Our target is an RNA polymerase sigma-70 factor from an unclassified member of the Bacteroidota, possibly just one domain of it. Sigma factors direct bacterial RNA polymerase to promoters.

Here is the target sequence: MAHADSHRPDPLVERIRRGDRRAFERCFRAHYEALCRFARGYVDRLGVAEDLVQEVFLEVWTERRDLDDVERSLRAYLYGMTRHRALKHLRSERVRAEWAARGDLRRAVPAAVPDEADDALHHEELEQQAQEAVDALPERRRQIFLLSRRHELTYAEIAGALDLSVKTVETQMSRALRFLRERLEDATTP

The site is mostly helical, with aromatic and aliphatic side chains bordered by arginines and glutamates. Facing it is a 66-residue minibinder.

Here is the starting design: MSEEEKRDMRAFMRGAIRFSQLLEAAKNEEKAEKIREAFEKTHEEDGGPTEESFEKFFKAAMEILD

Backbone model:
């Protein structure tokens, strides 16, 4: 106890463990939309993403007594569970699609491209080029970059959510930033 | 948890989603703060919100949005 290495314990988690519905409601509202946007990177339909996130929180409530303050942050836990359920959903859909049709191979990428929320950033041609550079990143590297910059997870949280080592997350971020920096430097150097 | 308890918790989560939608609909930070205060007042009980407390809250919130 009291070994908060990288983050302080989340006070809402302790209240949720006790069955405090108010704490659960605050936690749910605080994360719902971000987790839905994250799930949309895996699944095509908003309704499916919403269902997956609600299932995540139902599990959080059902298993609340086993939540552990010494584990990763609550955000890493929620994103990891959301990813897990999204991948399970994709596997189930692939099997069903194989029974229904053979010619339509859905290449639904488990680490999907979460670009749909960038309309608010269209300002100049340079911003469009930056978005295109992000879109050009390899799938895992792009996912890690967006989790850090769009969802503001720490590298430790990203590692926990994606089941990767922190060193892998650091390496992928370093490579993403180098790639983006080089493209911007090329655009400004005649 | 029983199937009935799961159904109740799903309804609870739907109420929480509507709470967030009401806050976004406020468009005015003063109204949003009044909505948050109404939620706290209707949910002061130990154990947190119920369907009945959400109903009382939603009625109060709709009046604030008027």
């Amino acid at each position: 106890m009291a070994h908060a290495d990288s983050h302080r314990p989340d006070p809402l988690v302790e209240r949720i463990r006790r069955g405090d519905r108010r704490a659960f409601e605050r936690c749910f509202r605080a994360h719902y939309e971000a987790l839905c946007r994250f799930a949309r990177g895996y699944v095509d339909r908003l309704g499916v993403a919403e269902d997956l996130v609600q299932e995540v929180f139902l599990e959080v409530w059902t298993e609340r007594r086993d939540l552990d303050d010494v584990e990763r942050s609550l955000r890493a836990y929620l994103y990891g569970m959301t990813r897990h359920r999204a991948l399970k959903h994709l596997r189930s859909e692939r099997v069903r699609a194989e029974w229904a049709a053979r010619g339509d191979l859905r290449r639904a990428v488990p680490a999907a491209v979460p670009d749909e929320a960038d309309d608010a950033l269209h300002h100049e041609e340079l911003e469009q080029q930056a978005q295109e550079a992000v879109d050009a990143l390899p799938e895992r590297r792009r996912q890690i970059f967006l989790l850090s910059r769009r969802h503001e997870l720490t590298y430790a949280e990203i590692a926990g959510a994606l089941d990767l080592s922190v060193k892998t997350v650091e390496t992928q971020m370093s490579r993403a930033l180098r790639f983006l920096r080089e493209r911007l430097e090329d655009a400004t150097t005649p | 948890m029983s199937e009935e308890e799961k159904r109740d918790m799903r309804a609870f989560m739907r109420g929480a989603i509507r709470f967030s939608q009401l806050l976004e609909a406020a468009k005015n930070e003063e109204k949003a703060e009044k909505i948050r205060e109404a939620f706290e007042k209707t949910h002061e009980e130990d154990g947190g919100p119920t369907e009945e407390s959400f109903e009382k809250f939603f009625k109060a919130a709709m009046e604030i949005l008027d």

The binder's first helix lies across the target's Phe24, Phe28, Leu58 and Trp61, while its second meets the target's Arg22 and Glu25. Every structure and binding effect we will see is computed, and none has been measured. A script chooses the substitutions, and we compare each mutant with the template, the best design so far.

## His43Leu

We begin in the binder's second helix, where His43 only grazes the target's Arg22. With leucine here, the design is predicted to bind more tightly, and it becomes our template. Leu43 is just as marginal a neighbor of that arginine, so the contacts don't explain the gain.

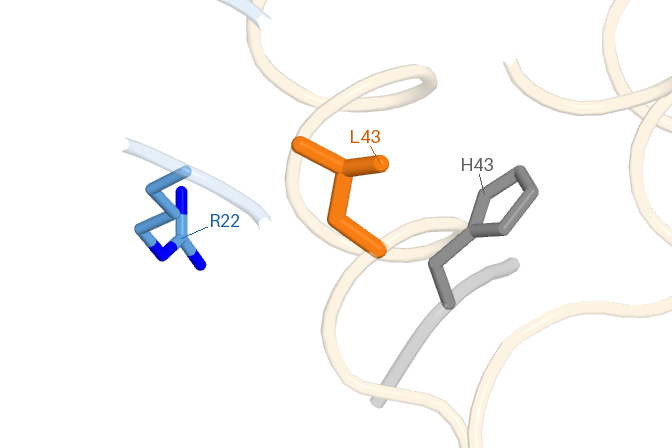
His43Leu beside the target's Arg22, with the old binder laid onto the new pose, the old side chain in gray, the new one in orange and target residues in blue. The close-ups each come from a single predicted structure, whose polar contacts are dashed; only those that persist from model to model count as bonds in the text.

## Lys6Glu + Ser20Met

In the first helix, Lys6 rests against the target's Leu58, and Ser20 hardly reaches the target's Arg29. Predicted affinity is higher, and we carry both substitutions forward. Glu6 keeps the leucine contact, while Met20 lies against the target's Arg29 and Tyr32. Elsewhere, binder Leu43 settles onto the target's Arg22. Methionine's longer, nonpolar side chain may help, but we can't divide the credit.

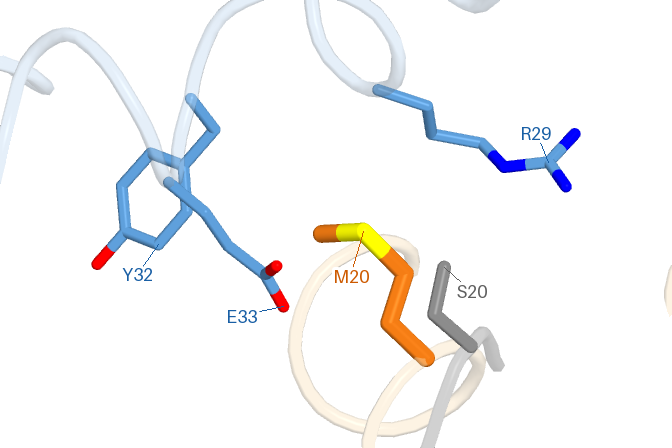
Ser20Met with the target's Arg29, Tyr32 and Glu33.

## Arg10Ile

Arg10, in the first helix, forms a salt bridge with the target's Glu55 in the template. Put isoleucine there and computed binding goes down sharply, so we keep arginine. Ile10 does touch the target's Leu58, but that apparently cannot replace the charge pair.

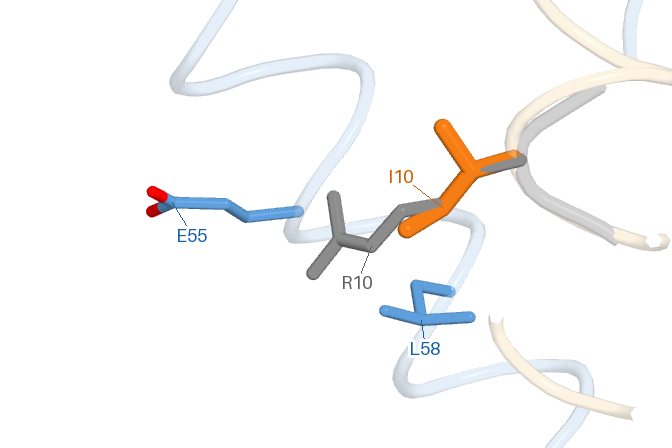
Arg10Ile with the target's Glu55 and Leu58.

## Arg10Glu

Now the same partner of the target's Glu55 has its charge reversed. This mutant is predicted to bind far more weakly. Glu10 merely brushes the target's Leu58, and an acid cannot form a salt bridge with another acid. The missing bridge is again the likely cause.

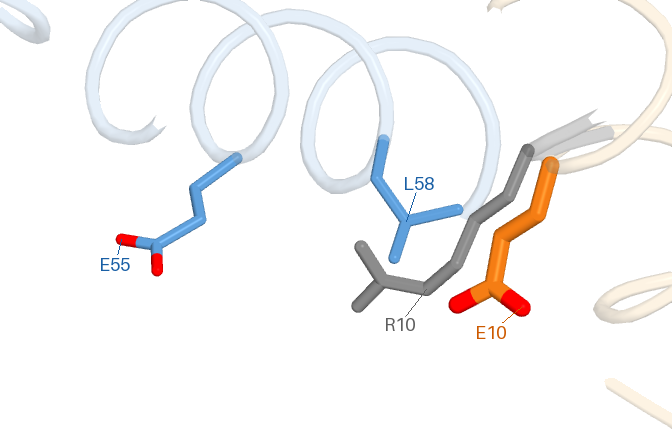
Arg10Glu with the target's Glu55 and Leu58.

## Phe39Leu

Phe39, in the second helix, leans on the target's Glu25. The calculation strongly disfavors leucine here. Leu39 makes no lasting contact with the target, so the ring's reach probably matters, though it might also help hold the binder's helices together.

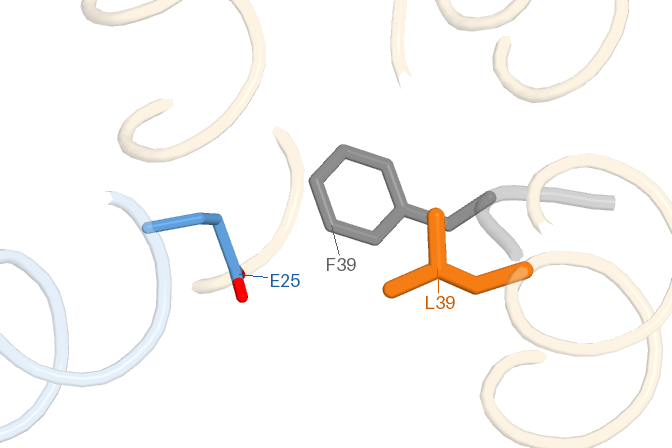
Phe39Leu with the target's Glu25.

## Ala16Glu + Leu43Tyr

Ala16, in the first helix, sits against the target's Phe28, and Leu43 against the target's Arg22 and Glu25. Together these substitutions are predicted to be harmful. Tyr43 keeps the same partners. Glu16 still touches the target's Phe28 and forms a salt bridge with its Arg29, but also comes near its Glu25, which loses contact with binder Phe39. Charge repulsion or crowding could be responsible, from either substitution.

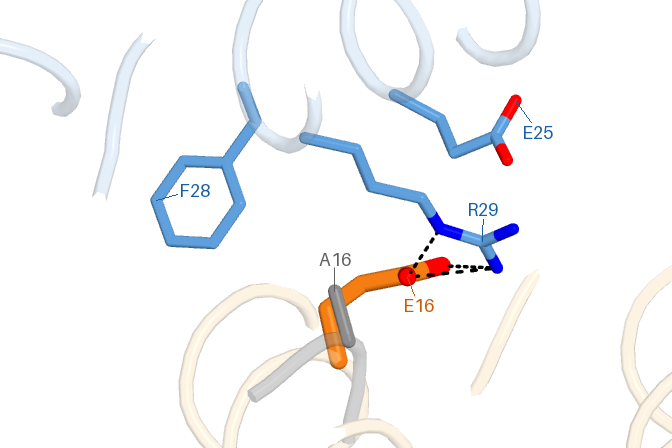
Ala16Glu with the target's Glu25, Phe28 and Arg29.

## Met20Ser + Glu44Lys

Met20 covers the target's Arg29 and Tyr32, while Glu44, in the second helix, is just within reach of the target's Arg22. Predicted affinity is much lower. Ser20 hydrogen-bonds to the target's Arg29 but leaves the tyrosine. Lys44 brings positive charge up against the target's Arg22, and binder Leu43 loses that contact. Lost packing and repulsion are both plausible causes.

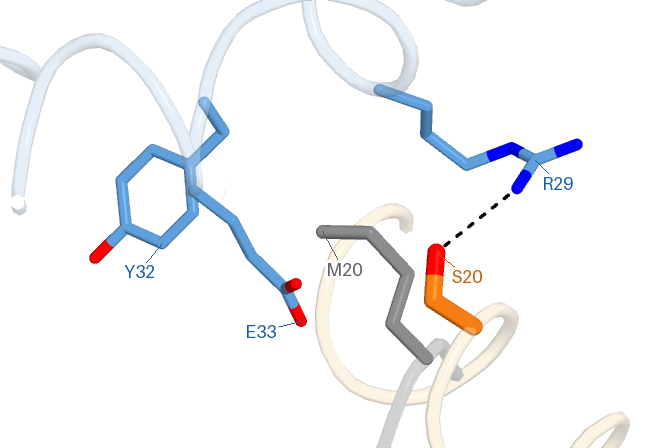
Met20Ser with the target's Arg29, Tyr32 and Glu33.

## Met13Ile + Leu43Phe

Met13, in the first helix, nestles among the target's Phe24, Phe28, Gln54, Phe57 and Leu58. Leu43 again starts against the target's Arg22 and Glu25. Computed binding goes down. Ile13 no longer reaches the target's Phe24, while Phe43 adds the target's Arg21 to its partners. Branched isoleucine may fit less well than flexible methionine, or the ring at 43 may be too bulky.

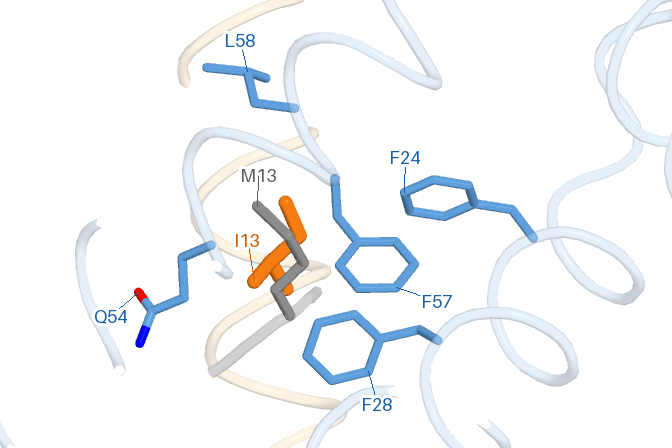
Met13Ile with the target's Phe24, Phe28, Gln54, Phe57 and Leu58.

## Arg10Trp

We return to Arg10 and its salt bridge with the target's Glu55. Tryptophan is predicted to be very harmful. Its ring spreads over the target's Gln54, Glu55 and Leu58, but carries no charge. Branched, acidic and aromatic replacements all fare badly, which suggests that the charge pair is what counts.

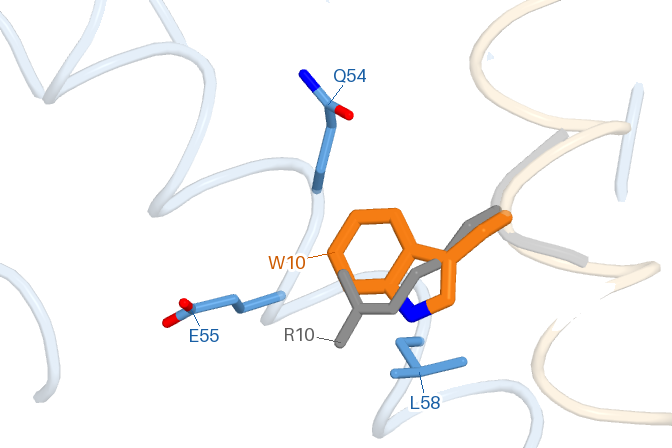
Arg10Trp with the target's Gln54, Glu55 and Leu58.

## Ile17Glu

Ile17, in the first helix, touches the target's Phe28, Tyr32 and Gln54. The glutamate mutant is predicted to bind more weakly. Glu17 hydrogen-bonds to the target's Tyr32, but gives up the other contacts and approaches the target's Glu50. Lost nonpolar contact and a nearby like charge probably outweigh the hydrogen bond.

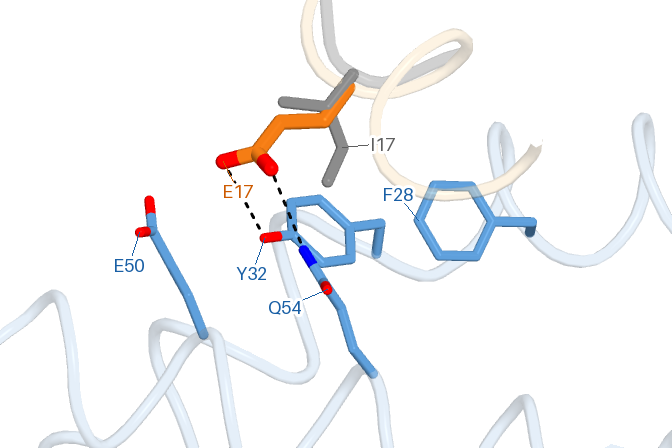
Ile17Glu with the target's Phe28, Tyr32, Glu50 and Gln54.

## Phe12Leu

Phe12, in the first helix, lies against the target's Phe24 and Glu25. The calculation favors leucine, and this mutant becomes the template. Leu12 keeps those partners and adds the target's Arg21, which also gains a salt bridge with binder Asp8 and a contact with binder Met9. Meanwhile, binder Met13 draws away from the target's Phe57 and Leu58. A smaller side chain may let the helix settle toward the arginine.

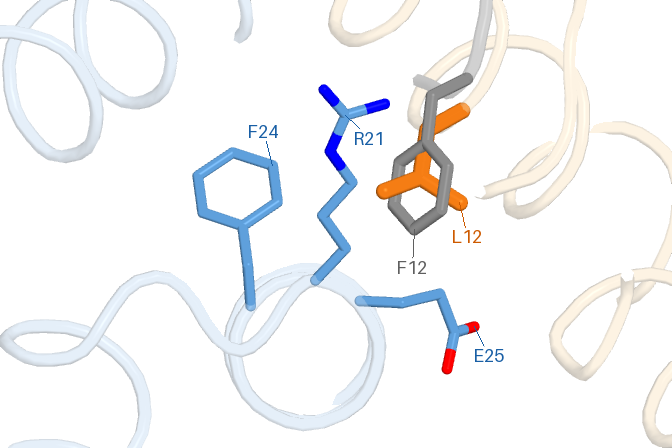
Phe12Leu with the target's Arg21, Phe24 and Glu25.

## Arg14Ile

Arg14, also in the first helix, only skims the target's Gln54. Predicted affinity is about the same with isoleucine, so the template stays. Ile14 is equally peripheral, and the position seems to contribute little.

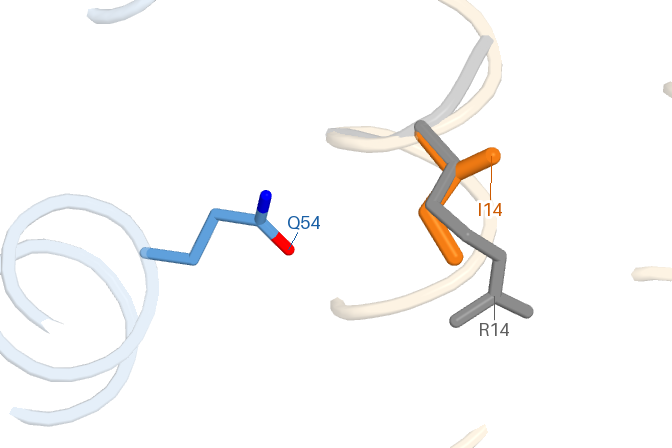
Arg14Ile with the target's Gln54.

## Phe19Met

Farther along that helix, Phe19 rests on the target's Arg29. Methionine is predicted to be harmless, but brings no gain and isn't kept. Met19 holds the same contact, suggesting that a ring is optional here. Binder Asp8 loses its salt bridge with the target's Arg21 at no evident cost.

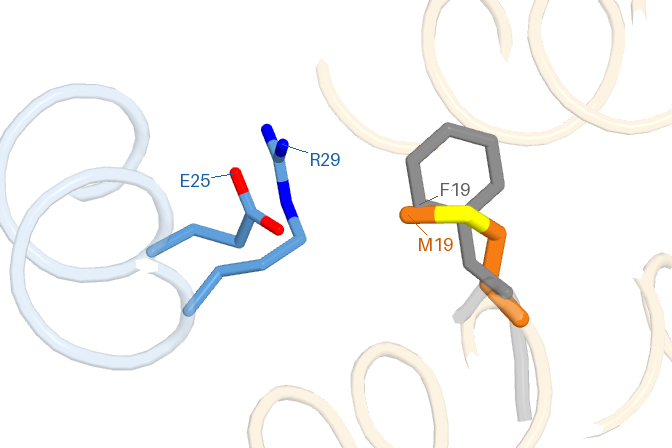
Phe19Met with the target's Glu25 and Arg29.

## Phe39Tyr

Back at Phe39, against the target's Glu25, we add a hydroxyl. Computed binding hardly moves, and phenylalanine stays. Tyr39 preserves the contact and adds a hydrogen bond to that glutamate. Set beside the leucine mutant, this suggests that the ring matters and the hydroxyl adds little.

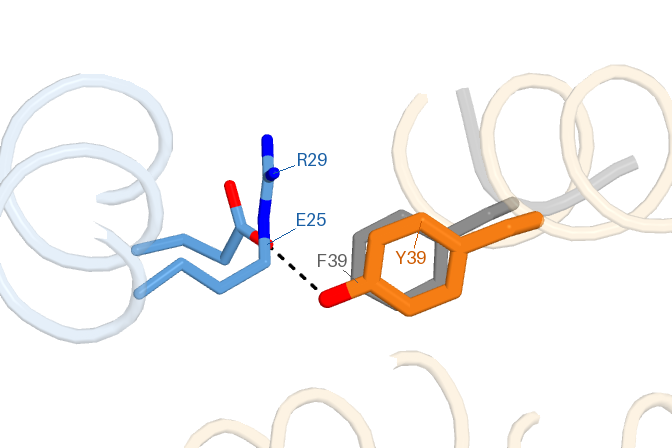
Phe39Tyr with the target's Glu25 and Arg29.

## Leu12Ile + Met20Trp

Leu12 touches the target's Arg21, Phe24 and Glu25, and Met20 the target's Arg29 and Tyr32. This mutant is predicted to bind about as tightly as the template, which we keep. Ile12 retains leucine's partners, while Trp20 holds the arginine but loses the tyrosine. Both may be tolerated, or their effects may cancel.

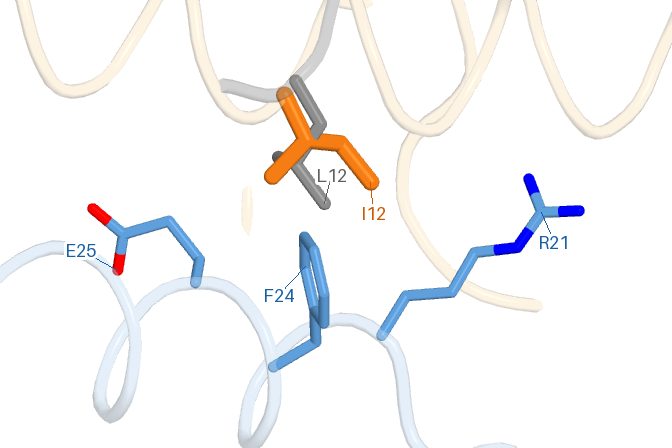
Leu12Ile with the target's Arg21, Phe24 and Glu25.

## Leu12Phe + Ala16Lys

Here Leu12, against the target's Arg21, Phe24 and Glu25, reverts to phenylalanine. Ala16, now touching the target's Glu25 and Phe28, becomes lysine. Computed binding goes down steeply. Phe12 loses the target's Arg21. Lys16 forms a salt bridge with the target's Glu25 but presses against its like-charged Arg29, which loses contact with binder Phe19. The reversion undoes an earlier gain, and lysine probably adds a penalty of its own.

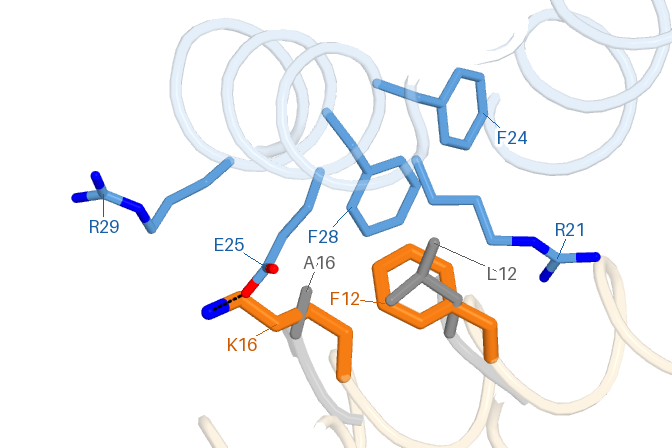
Leu12Phe + Ala16Lys with the target's Arg21, Phe24, Glu25, Phe28 and Arg29.

## Met9Asp

Met9, in the first helix, tucks against the target's Arg21, Phe24 and Trp61. Aspartate is strongly disfavored by the calculation. The binder takes a different pose, in which Asp9 forms salt bridges with the target's Arg21 and Arg64 and a hydrogen bond with its Trp61. These apparently cannot replace a nonpolar anchor between aromatic rings.

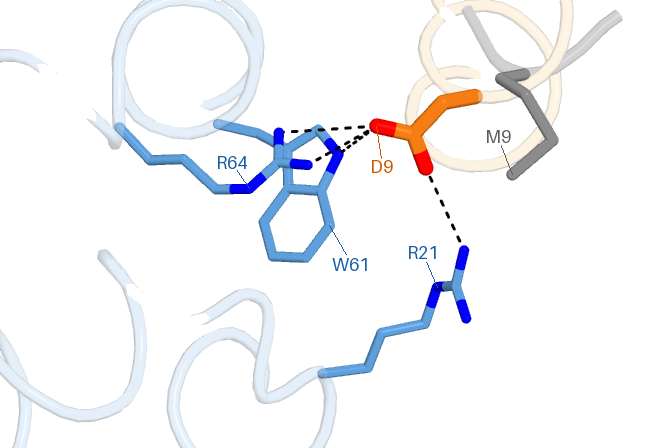
Met9Asp with the target's Arg21, Trp61 and Arg64, with the old binder laid onto the new pose.

## Asp8Gly

Next door, Asp8 forms a salt bridge with the target's Arg21. Glycine leaves predicted affinity essentially unchanged, and the template stands. Gly8 has no persistent target contact, so this bridge appears dispensable, perhaps because water competes for it.

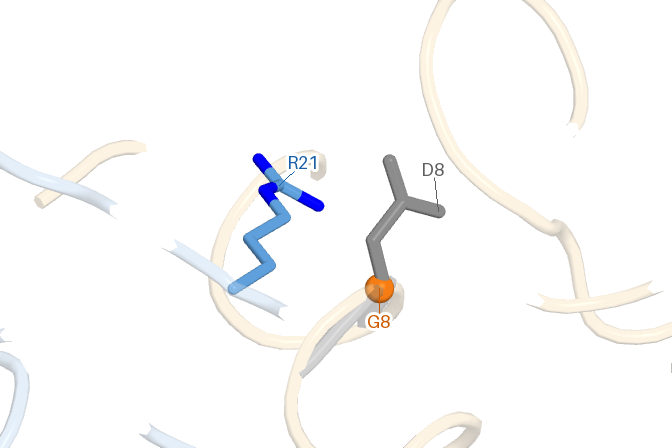
Asp8Gly with the target's Arg21.

## The resulting design

The best design overall is the Phe12Leu mutant, which carries Lys6Glu + Phe12Leu + Ser20Met + His43Leu. It is predicted to bind far more tightly than the starting design, and its interface is modelled with confidence.

Here is its sequence: MSEEEERDMRALMRGAIRFMQLLEAAKNEEKAEKIREAFEKTLEEDGGPTEESFEKFFKAAMEILD

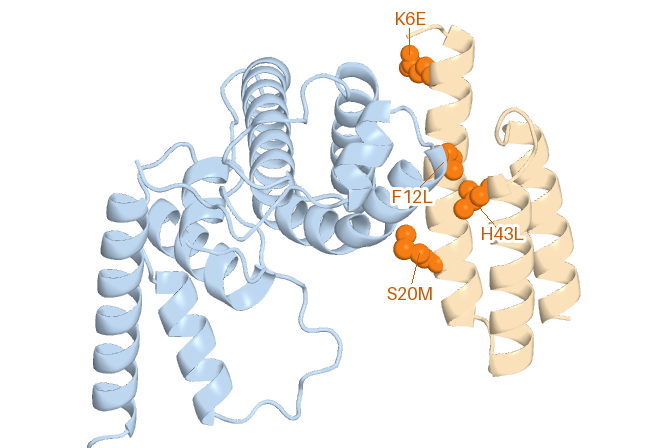
The final complex, with the target in pale blue, the binder in pale orange and side chains that differ from the start as orange spheres.

So what does this target want from a binder? The predictions favor a nonpolar stripe along the first helix. Met9 lies against the target's Phe24 and Trp61, Met13 against its Phe24 and Phe28, and Ile17 against its Phe28 and Tyr32. At binder position 12, leucine is favored over phenylalanine. A small residue at 16 and methionine at 20 also look suitable, though that evidence, like the evidence at 13, comes from paired substitutions.

The predictions also favor arginine at binder position 10, paired with the target's Glu55, and an aromatic ring at 39, against the target's Glu25. Leucine suits position 43, beside the target's Arg22. Binder positions 8, 14 and 19 each tolerate the replacement tried.

As for what to avoid, the calculations argue against losing Arg10, shrinking Phe39 and putting acids at 9 or 17. Less certainly, they disfavor either charge at 16, lysine at 44 and aromatic rings at 43. And a new salt bridge or hydrogen bond is not enough in itself: where one replaces nonpolar packing in these mutants, predicted affinity is lower.